Client: Which surface of my target, a bacterial glycine cleavage system H protein, does this antibody Fv cover?

Target: MNVPEGIKYTKEHEWCRKEEDGTVTIGITDHAQDALGDVVYVELPQVGEEYESGSELAEVESTKATAPVYSPVTGKVVAVNDQVESTPELVNRSPYDEGWLVRMEMSVPSQYSKLLTAESYRKHLEEEEEG

Starting design: VH: EVQLVESGGNLVQPGGSLRLSCEVSGFTLSSYSMSWVRQAPGQGLEWLSIIYSTGYASYAESVKDRFTISRPDSKNTLYLQMNSLRAEDTGTYFCARIQRRIRHGSGVWGQGTTVTVSS VL: DIQMTQSPSSLSASVGDRVTITCQASQDVHSFLNWYQQKPGKAPKLLIYGADTLQTGVSSKFSGSGSGTHFTLTISSLQPEDIATYYCQQLFWDSKSFGGGTKVEIK

A model of the two together, with the target as the first chain:
């Protein structure tokens, strides 16, 4: 289970990476894509839409089930990954790179620092497996 | 105005084949996920198939390997090819447009077309 | 492989009655449960999605609740135009299964 260092995580299995320009890139973790199985559909927001932290930002549909994607931060959508809409399997093959979903401009930057580190997320995964 | 109009329902013998059509207007067919749902006389709704906007298709176990959903490019028409028909396939067949979030379900429905499988 | 069980299968009630219909899933469907109304001879109409969210244009006399495996649809004051069959549908698992329906009539 790949959990890269230097980015942030949520308990709902989203990852969030702060870029040099202060925007954040968001996707689902390697754990999430593996649990879902083959992704067949992704619904992404429109650029310019605003979301509160914890609200539903996107939807990922697999051959097995549906997974809502919750926004890790409050902000405005500035980009979406058009390649994932046409090639949803990128979410499986490259969850932290080509499989990114949404980029946002944060309106509450302090929310980023409160997200889980890689270490905290790994501990969360261990706790879920133990029950 | 968004409209879905089913056609092609007919009387067929067991073992036969039939192709249903769903003509759409008021939206780009390939931009939406679409579904077929049937209803036997006096019975409940039964989900049959979905075709996602990506082109991936999924089927209910009851029709897997006998039915094929399709959406040819440059047509505003969704199809359901039904092969090896059985008496239990008798019913009204609806096409439906699924909302952009799949979990929000089917927000637009056609009026249905009737299939009767009888000798 | 998800079975959706509705109860009752039919009911009769008086005008003005509060009516409650239940839907039970054989496995956890979280909140991904929709309710449809189908009047005789007509196509189904979406009433509620996500267990409790009213579809645009639908009367607030309809309300939904529940999560996991147990769900309810409530009609706050039954009227003649509510004579219909009501269906639940789960949308969490790939089978997208409907319940068997509940036929509602006026006494």
């Amino acid at each position: 289970m790949n959990v890269p260092e230097g980015i942030k995580y949520t308990k709902e299995h989203e990852w969030c990476r702060k870029e040099e320009d202060g925007t954040v890139t968001i996707g689902i973790t390697d754990h999430a894509q593996d649990a879902l199985g083959d992704v067949v559909y992704v619904e992404l927001p429109q650029v310019g839409e605003e979301y509160e932290s914890g609200s539903e930002l996107a939807e990922v549909e697999s051959t097995k089930a549906t997974a809502p994607v919750y926004s890790p931060v409050t902000g405005k959508v500035v980009a979406v990954n058009d390649q994932v809409e046409s090639t949803p399997e990128l979410v499986n093959r490259s969850p932290y790179d080509e499989g990114w979903l949404v980029r946002m401009e944060m309106s509450v930057p302090s929310q980023y620092s409160k997200l889980l580190t890689a270490e905290s997320y790994r501990k969360h995964l261990e706790e879920e497996e133990e029950g | 105005e968004v409209q879905l109009v089913e056609s092609g329902g007919n009387l067929v013998q067991p073992g036969g084949s039939l192709r249903l059509s769903c003509e759409v207007s008021g939206f780009t067919l390939s931009s939406y996920s679409m579904s077929w749902v049937r209803q036997a006389p006096g019975q409940g709704l039964e989900w049959l198939s979905i075709i996602y906007s990506t082109g991936y298709a999924s089927y209910a176990e009851s029709v897997k390997d006998r039915f094929t959903i399709s959406r040819p490019d440059s047509k505003n028409t969704l199809y359901l090819q039904m092969n090896s028909l059985r008496a239990e396939d008798t019913g009204t067949y609806f096409c439906a447009r699924i909302q952009r979030r799949i979990r929000h379900g089917s927000g637009v429905w056609g009026q249905g077309t009737t299939v009767t499988v009888s000798s | 492989d998800i079975q959706m069980t509705q109860s009752p299968s039919s009911l009769s009630a008086s005008v003005g009655d509060r009516v409650t219909i239940t839907c039970q899933a054989s496995q956890d469907v979280h909140s991904f449960l929709n309710w449809y109304q189908q009047k005789p001879g007509k196509a189904p109409k979406l009433l509620i999605y996500g267990a409790d969210t009213l579809q645009t244009g639908v009367s607030s006399k309809f309300s939904g609740s529940g999560s996991g495996t147990h769900f309810t649809l409530t009609i706050s004051s039954l009227q003649p135009e509510d004579i219909a069959t009501y269906y639940c549908q789960q949308l969490f698992w790939d089978s997208k299964s409907f319940g068997g329906g509940t036929k509602v009539e006026i006494k």

Consultant: It covers glutamate-rich strands bearing V40, Y41, E43, E59 and E61, plus loop residues E56 and T63 to A65. Numbering is sequential along each chain; binder residues are marked heavy or light, and unmarked ones belong to the target. Every structure and binding effect here is computed, not measured.

Client: In what direction, if any, do S to M at heavy position 53 and F to Q at light position 32 move binding?

Consultant: Sharply downward, by prediction. In the parent, meaning the best design so far, light F32 in CDR-L1 rests against T66 and P68, while heavy S53 in CDR-H2 grazes Y41. The mutant cannot be placed reliably, and neither mutation can be blamed alone.

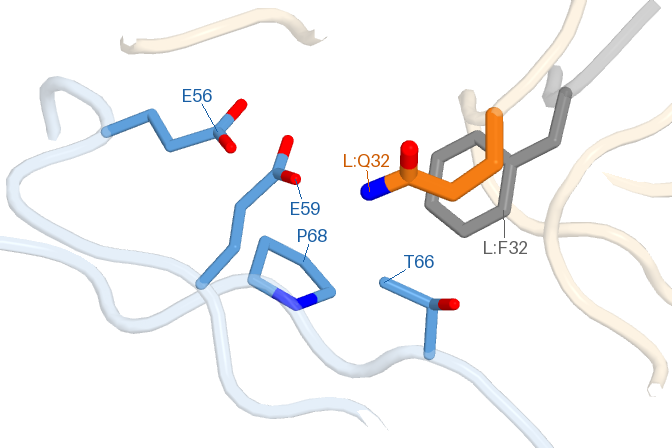
Light F to Q at position 32 near target T66 and P68, with the old side chain gray, the new orange and target residues blue. Throughout, dashed lines are the polar contacts of just the one model drawn; the text goes by what most predictions agree on, which may be fewer bonds.

Client: Does R to M at heavy position 101 disrupt association?

Consultant: No, predicted association is about the same, so the parent stays. This CDR-H3 residue loses salt bridges to E43 and E56, but methionine lies against both, plus A58 and E59. Packing may compensate for the charge.

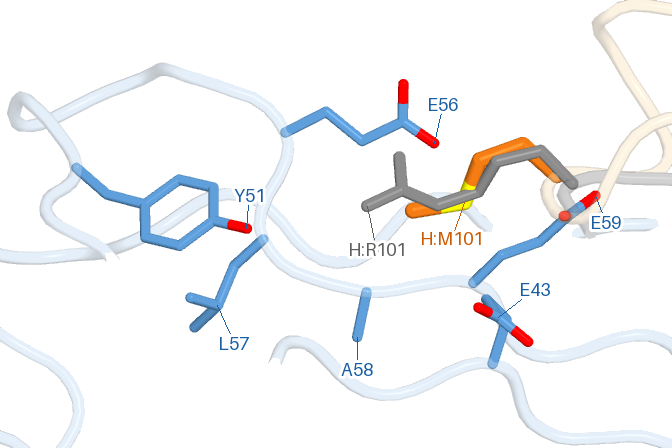
Heavy R to M at position 101, with target E43, E56, A58 and E59.

Client: Say whether D to A at light position 94 raises binding.

Consultant: It does in the model, and this becomes the parent. The CDR-L3 residue stops touching T63 but keeps its packing and backbone hydrogen bond with K64. Shedding negative charge may suit this acidic target.

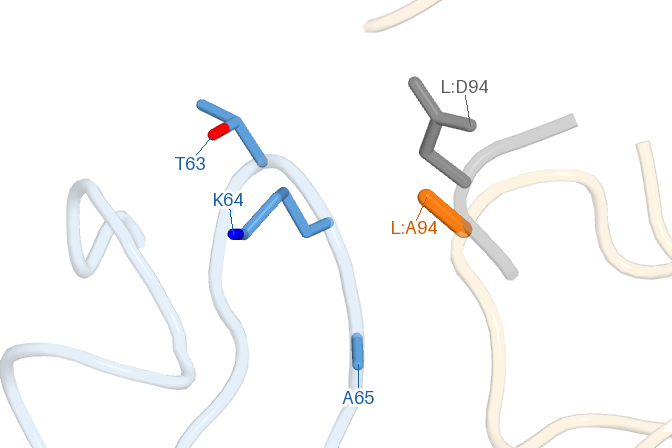
Light D to A at position 94, with target T63, K64 and A65.

Client: How would you classify K to T at light position 96?

Consultant: As affinity-reducing, by prediction. Lysine reaches from CDR-L3 to form a salt bridge with E61; the shorter, uncharged threonine makes no lasting contact, which probably explains the loss.

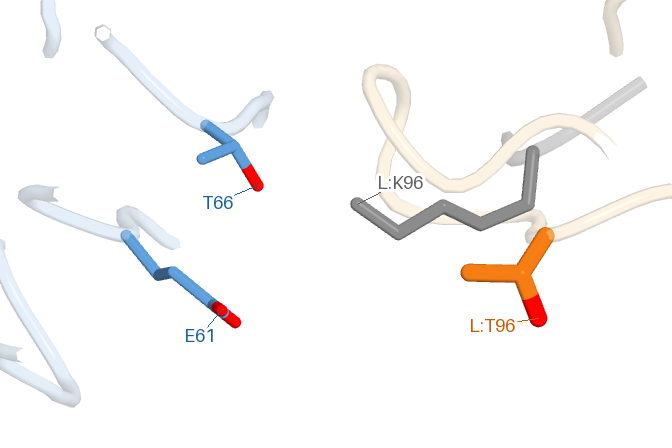
Light K to T at position 96, with target E61 and T66.

Client: Does Y to T at heavy position 52, together with K to T at light position 96, make a better binder than the parent?

Consultant: No, a far poorer one is predicted, with no dependable pose. The parent's heavy Y52 in CDR-H2 lies against V40, Y41 and E61 and hydrogen-bonds to E61. Removing it likely compounds the loss of the salt bridge.

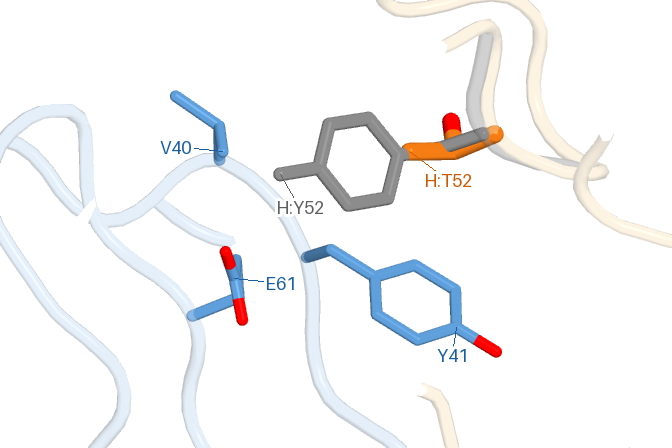
Heavy Y to T at position 52, laid onto the parent's pose, with target V40, Y41 and E61.

Client: Which way does A to R at light position 94 move binding?

Consultant: Downward, in the model. Both residues keep the backbone bond and packing with K64, so the contacts don't explain it. Since alanine beats both aspartate and arginine, I infer a preference for something small and uncharged.

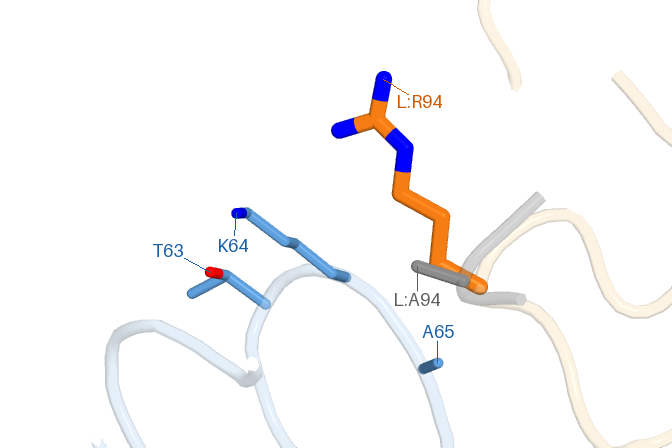
Light A to R at position 94, with target T63, K64 and A65.

Client: Do Y to F at heavy position 56 and K to Y at light position 96 disrupt association?

Consultant: Yes, severe disruption is predicted, leaving the pose uncertain. Heavy Y56, which touches V40 from CDR-H2 in the parent, loses its hydroxyl, and E61 again loses its charged partner. The latter probably contributes, but the effects aren't separated.

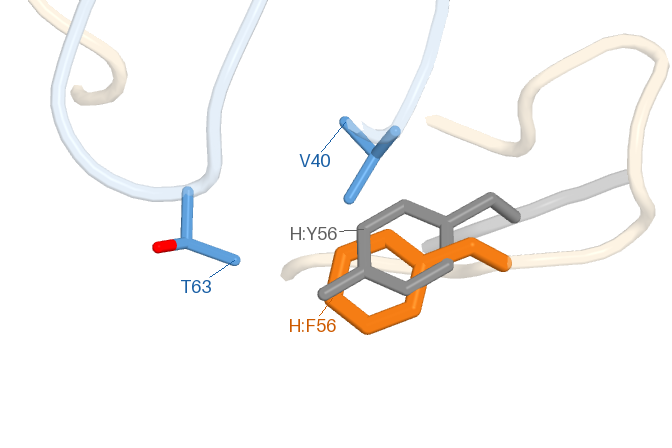
Heavy Y to F at position 56, with target V40 and T63.

Client: Say whether S to N at heavy position 33 with R to M at heavy position 101 raises binding.

Consultant: It does, by prediction, and both carry forward. In CDR-H1, asparagine reaches Y41 where serine has no steady contact. Methionine lies along E56, A58 and E59. Heavy R100 gains E43 packing and a hydrogen bond to the L57 backbone, while light L91 loses its bond to T66. Methionine alone is neutral in the starting design, so the asparagine or the combination may be responsible.

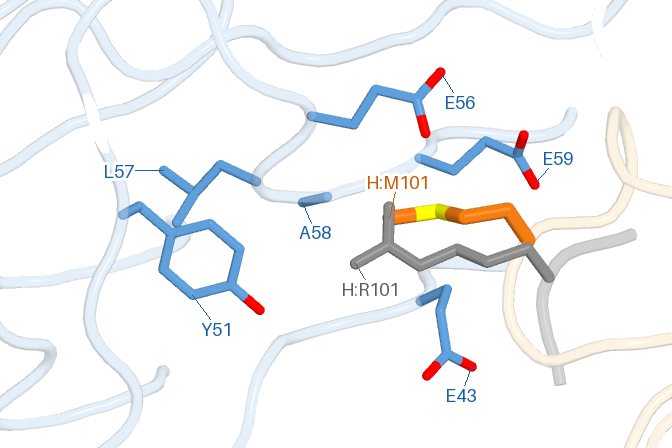
Heavy R to M at position 101, with target E56, L57, A58 and E59.

Client: Classify H to K at heavy position 104: affinity-enhancing, affinity-reducing or neutral?

Consultant: Neutral as computed, so histidine stays. This CDR-H3 position loses its hydrogen bond to E56, and heavy R100 loses its bond to L57. Neither appears essential here.

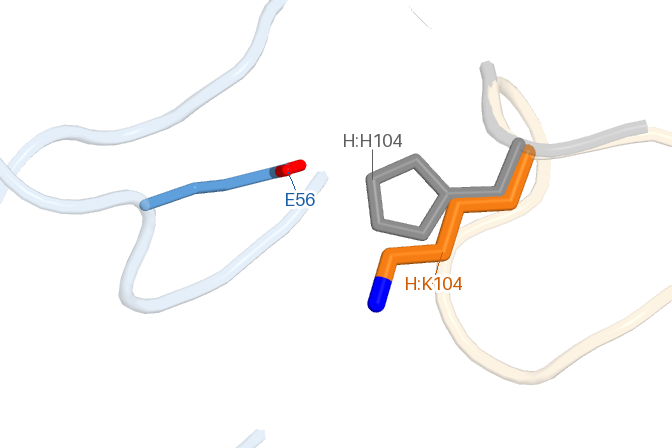
Heavy H to K at position 104, with target E56.

Client: Is the mutant with T to N at heavy position 54 and S to M at heavy position 58 a better binder?

Consultant: Yes, it's predicted to be better and becomes the parent. Both sit in CDR-H2. Asparagine keeps the Y41 contact and makes a hydrogen bond to the V40 backbone, which threonine makes in the starting design but not the immediate parent. Methionine brushes E61, S62 and T63, where serine has no steady contact. Heavy S53 also gains a hydrogen bond to Y41, and light W93 meets K64. Neither mutation earns sole credit.

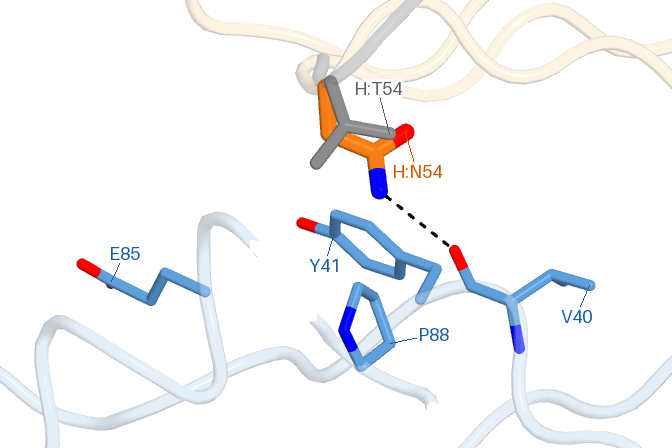
Heavy T to N at position 54, with target V40 and Y41.

Client: Where do Y to M at heavy position 52 and I to Y at heavy position 102 take binding?

Consultant: Far downward, by prediction. Methionine still touches Y41 and E61 but loses V40 and the E61 hydrogen bond. In CDR-H3, tyrosine keeps isoleucine's backbone bond to E59 but not its packing against Y41 and E61. Both changes seem to loosen the same patch.

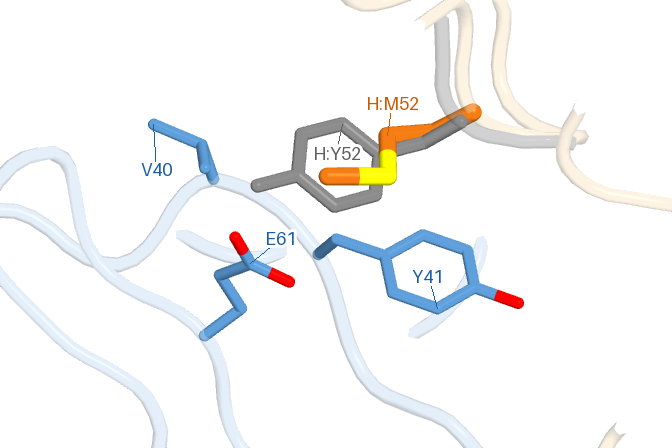
Heavy Y to M at position 52, with target V40, Y41 and E61.

Client: Is association disrupted by Y to T at heavy position 52 with S to W at heavy position 53?

Consultant: Yes, greatly, in the model. Tryptophan keeps a hydrogen bond to Y41 and adds packing there and at E85, but threonine retains only Y41, and heavy N54 loses its V40 bond. Added bulk next door apparently cannot replace the tyrosine.

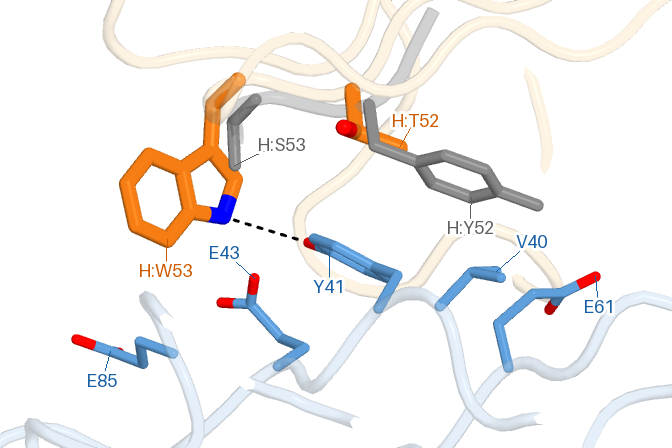
Heavy Y to T at position 52 and S to W at position 53, with target V40, Y41, E61 and E85.

Client: Say whether Y to I at heavy position 52 with R to Y at heavy position 100 raises binding.

Consultant: It doesn't; predicted binding falls steeply, and the pose shifts. Isoleucine loses V40 and the E61 hydrogen bond. In CDR-H3, arginine's salt bridge to E43 and bonds to Y51 and L57 give way to tyrosine resting on T66. Either loss could matter.

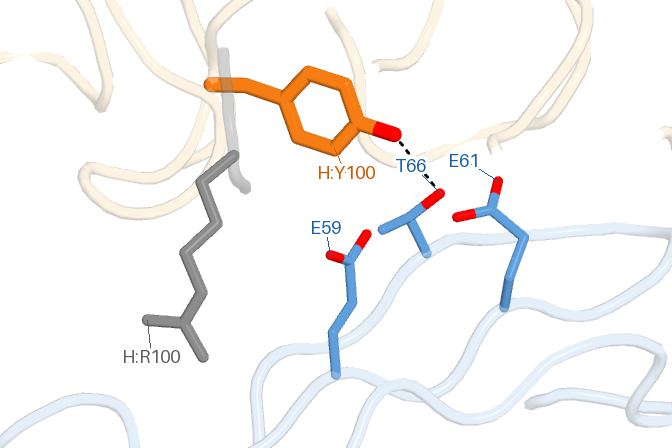
Heavy R to Y at position 100, with the parent laid onto the new pose, near target E59, E61 and T66.

Client: Classify Y to R at heavy position 52 with I to H at heavy position 102.

Consultant: Strongly affinity-reducing, as computed. Arginine forms a salt bridge with E61 but leaves V40. Histidine only skims E59, giving up isoleucine's packing and backbone bond. Matching charge seems insufficient to offset a poorer fit.

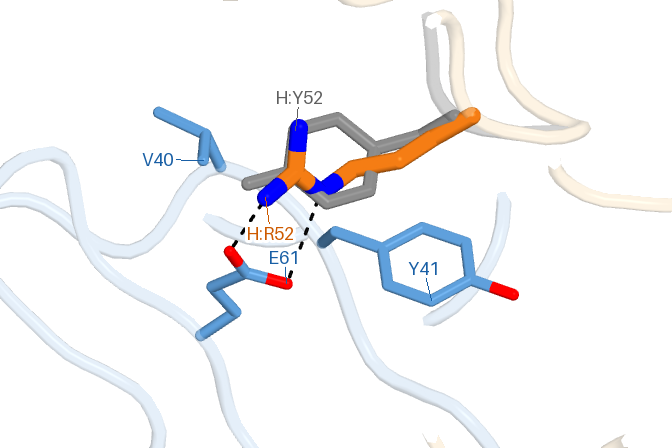
Heavy Y to R at position 52, with target V40, Y41 and E61.

Client: Does N to Y at heavy position 54 give a better binder than the parent?

Consultant: No, it's expected to be poorer. Tyrosine keeps asparagine's contacts and adds V40 packing, yet heavy S53 loses its bond to Y41. The ring may unsettle the loop, though the contacts give no clear explanation.

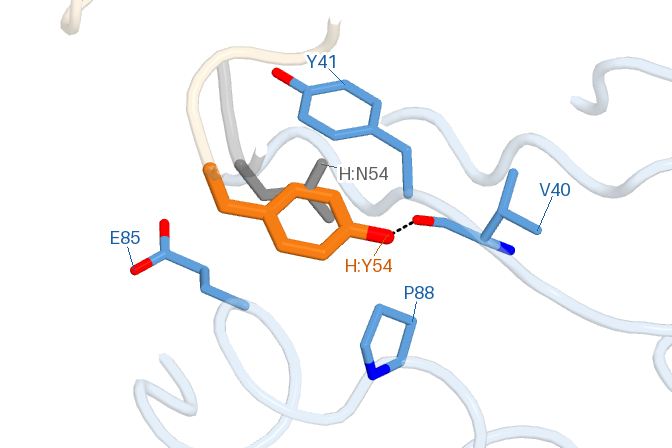
Heavy N to Y at position 54, with target V40 and Y41.

Client: In what direction do M to Y at heavy position 58 and R to Y at heavy position 103 move binding?

Consultant: Steeply downward, in the model. Heavy position 58 stays peripheral, grazing T63. In CDR-H3, heavy R103 supplies a salt bridge to E56, packing against P68 and a backbone bond to E59, whereas tyrosine only skims E56, E59 and Y70. That is the likelier cause, though it isn't isolated.

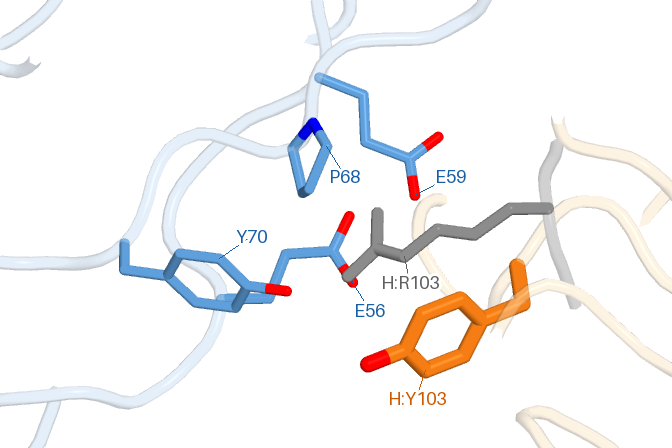
Heavy R to Y at position 103, with target E56, E59, P68 and Y70.

Client: Which design comes out best overall?

Consultant: The one carrying light A94 with heavy N33, N54, M58 and M101. It is predicted to bind far better than the start, with a confidently modelled interface.

Its sequence: VH: EVQLVESGGNLVQPGGSLRLSCEVSGFTLSSYNMSWVRQAPGQGLEWLSIIYSNGYAMYAESVKDRFTISRPDSKNTLYLQMNSLRAEDTGTYFCARIQRMIRHGSGVWGQGTTVTVSS VL: DIQMTQSPSSLSASVGDRVTITCQASQDVHSFLNWYQQKPGKAPKLLIYGADTLQTGVSSKFSGSGSGTHFTLTISSLQPEDIATYYCQQLFWASKSFGGGTKVEIK

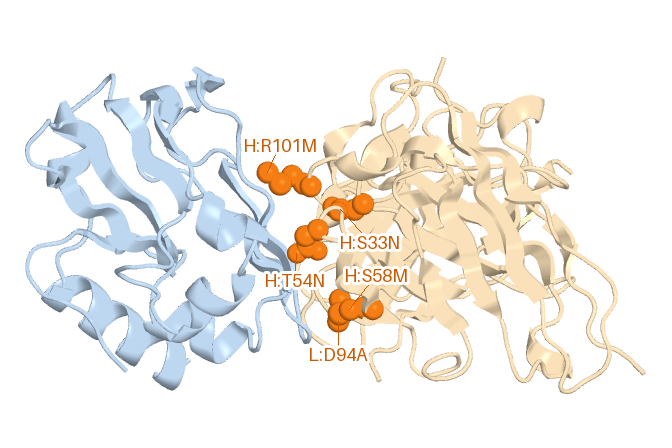
The final complex, with the target pale blue, the binder pale orange and side chains that differ from the start as orange spheres.

Client: What does this target want from a binder?

Consultant: The predictions favor a close fit around V40, Y41 and E61: a hydrogen-bonding aromatic at heavy 52, a branched hydrophobic side chain at heavy 102, and compact polar ones at heavy 33, 53 and 54. They favor positive partners for the glutamates: light K96 for E61, heavy R100 for E43 and heavy R103 for E56. Heavy 101 tolerates methionine in place of arginine, and light 94 does best small and uncharged.

They disfavor removing the charge at light 96, adding charge at light 94, or placing a bulky ring at heavy 54. Every mutant replacing heavy Y52, R100, I102 or R103 is predicted to bind far worse, but each carries a second mutation, so preserving those residues individually is an inference.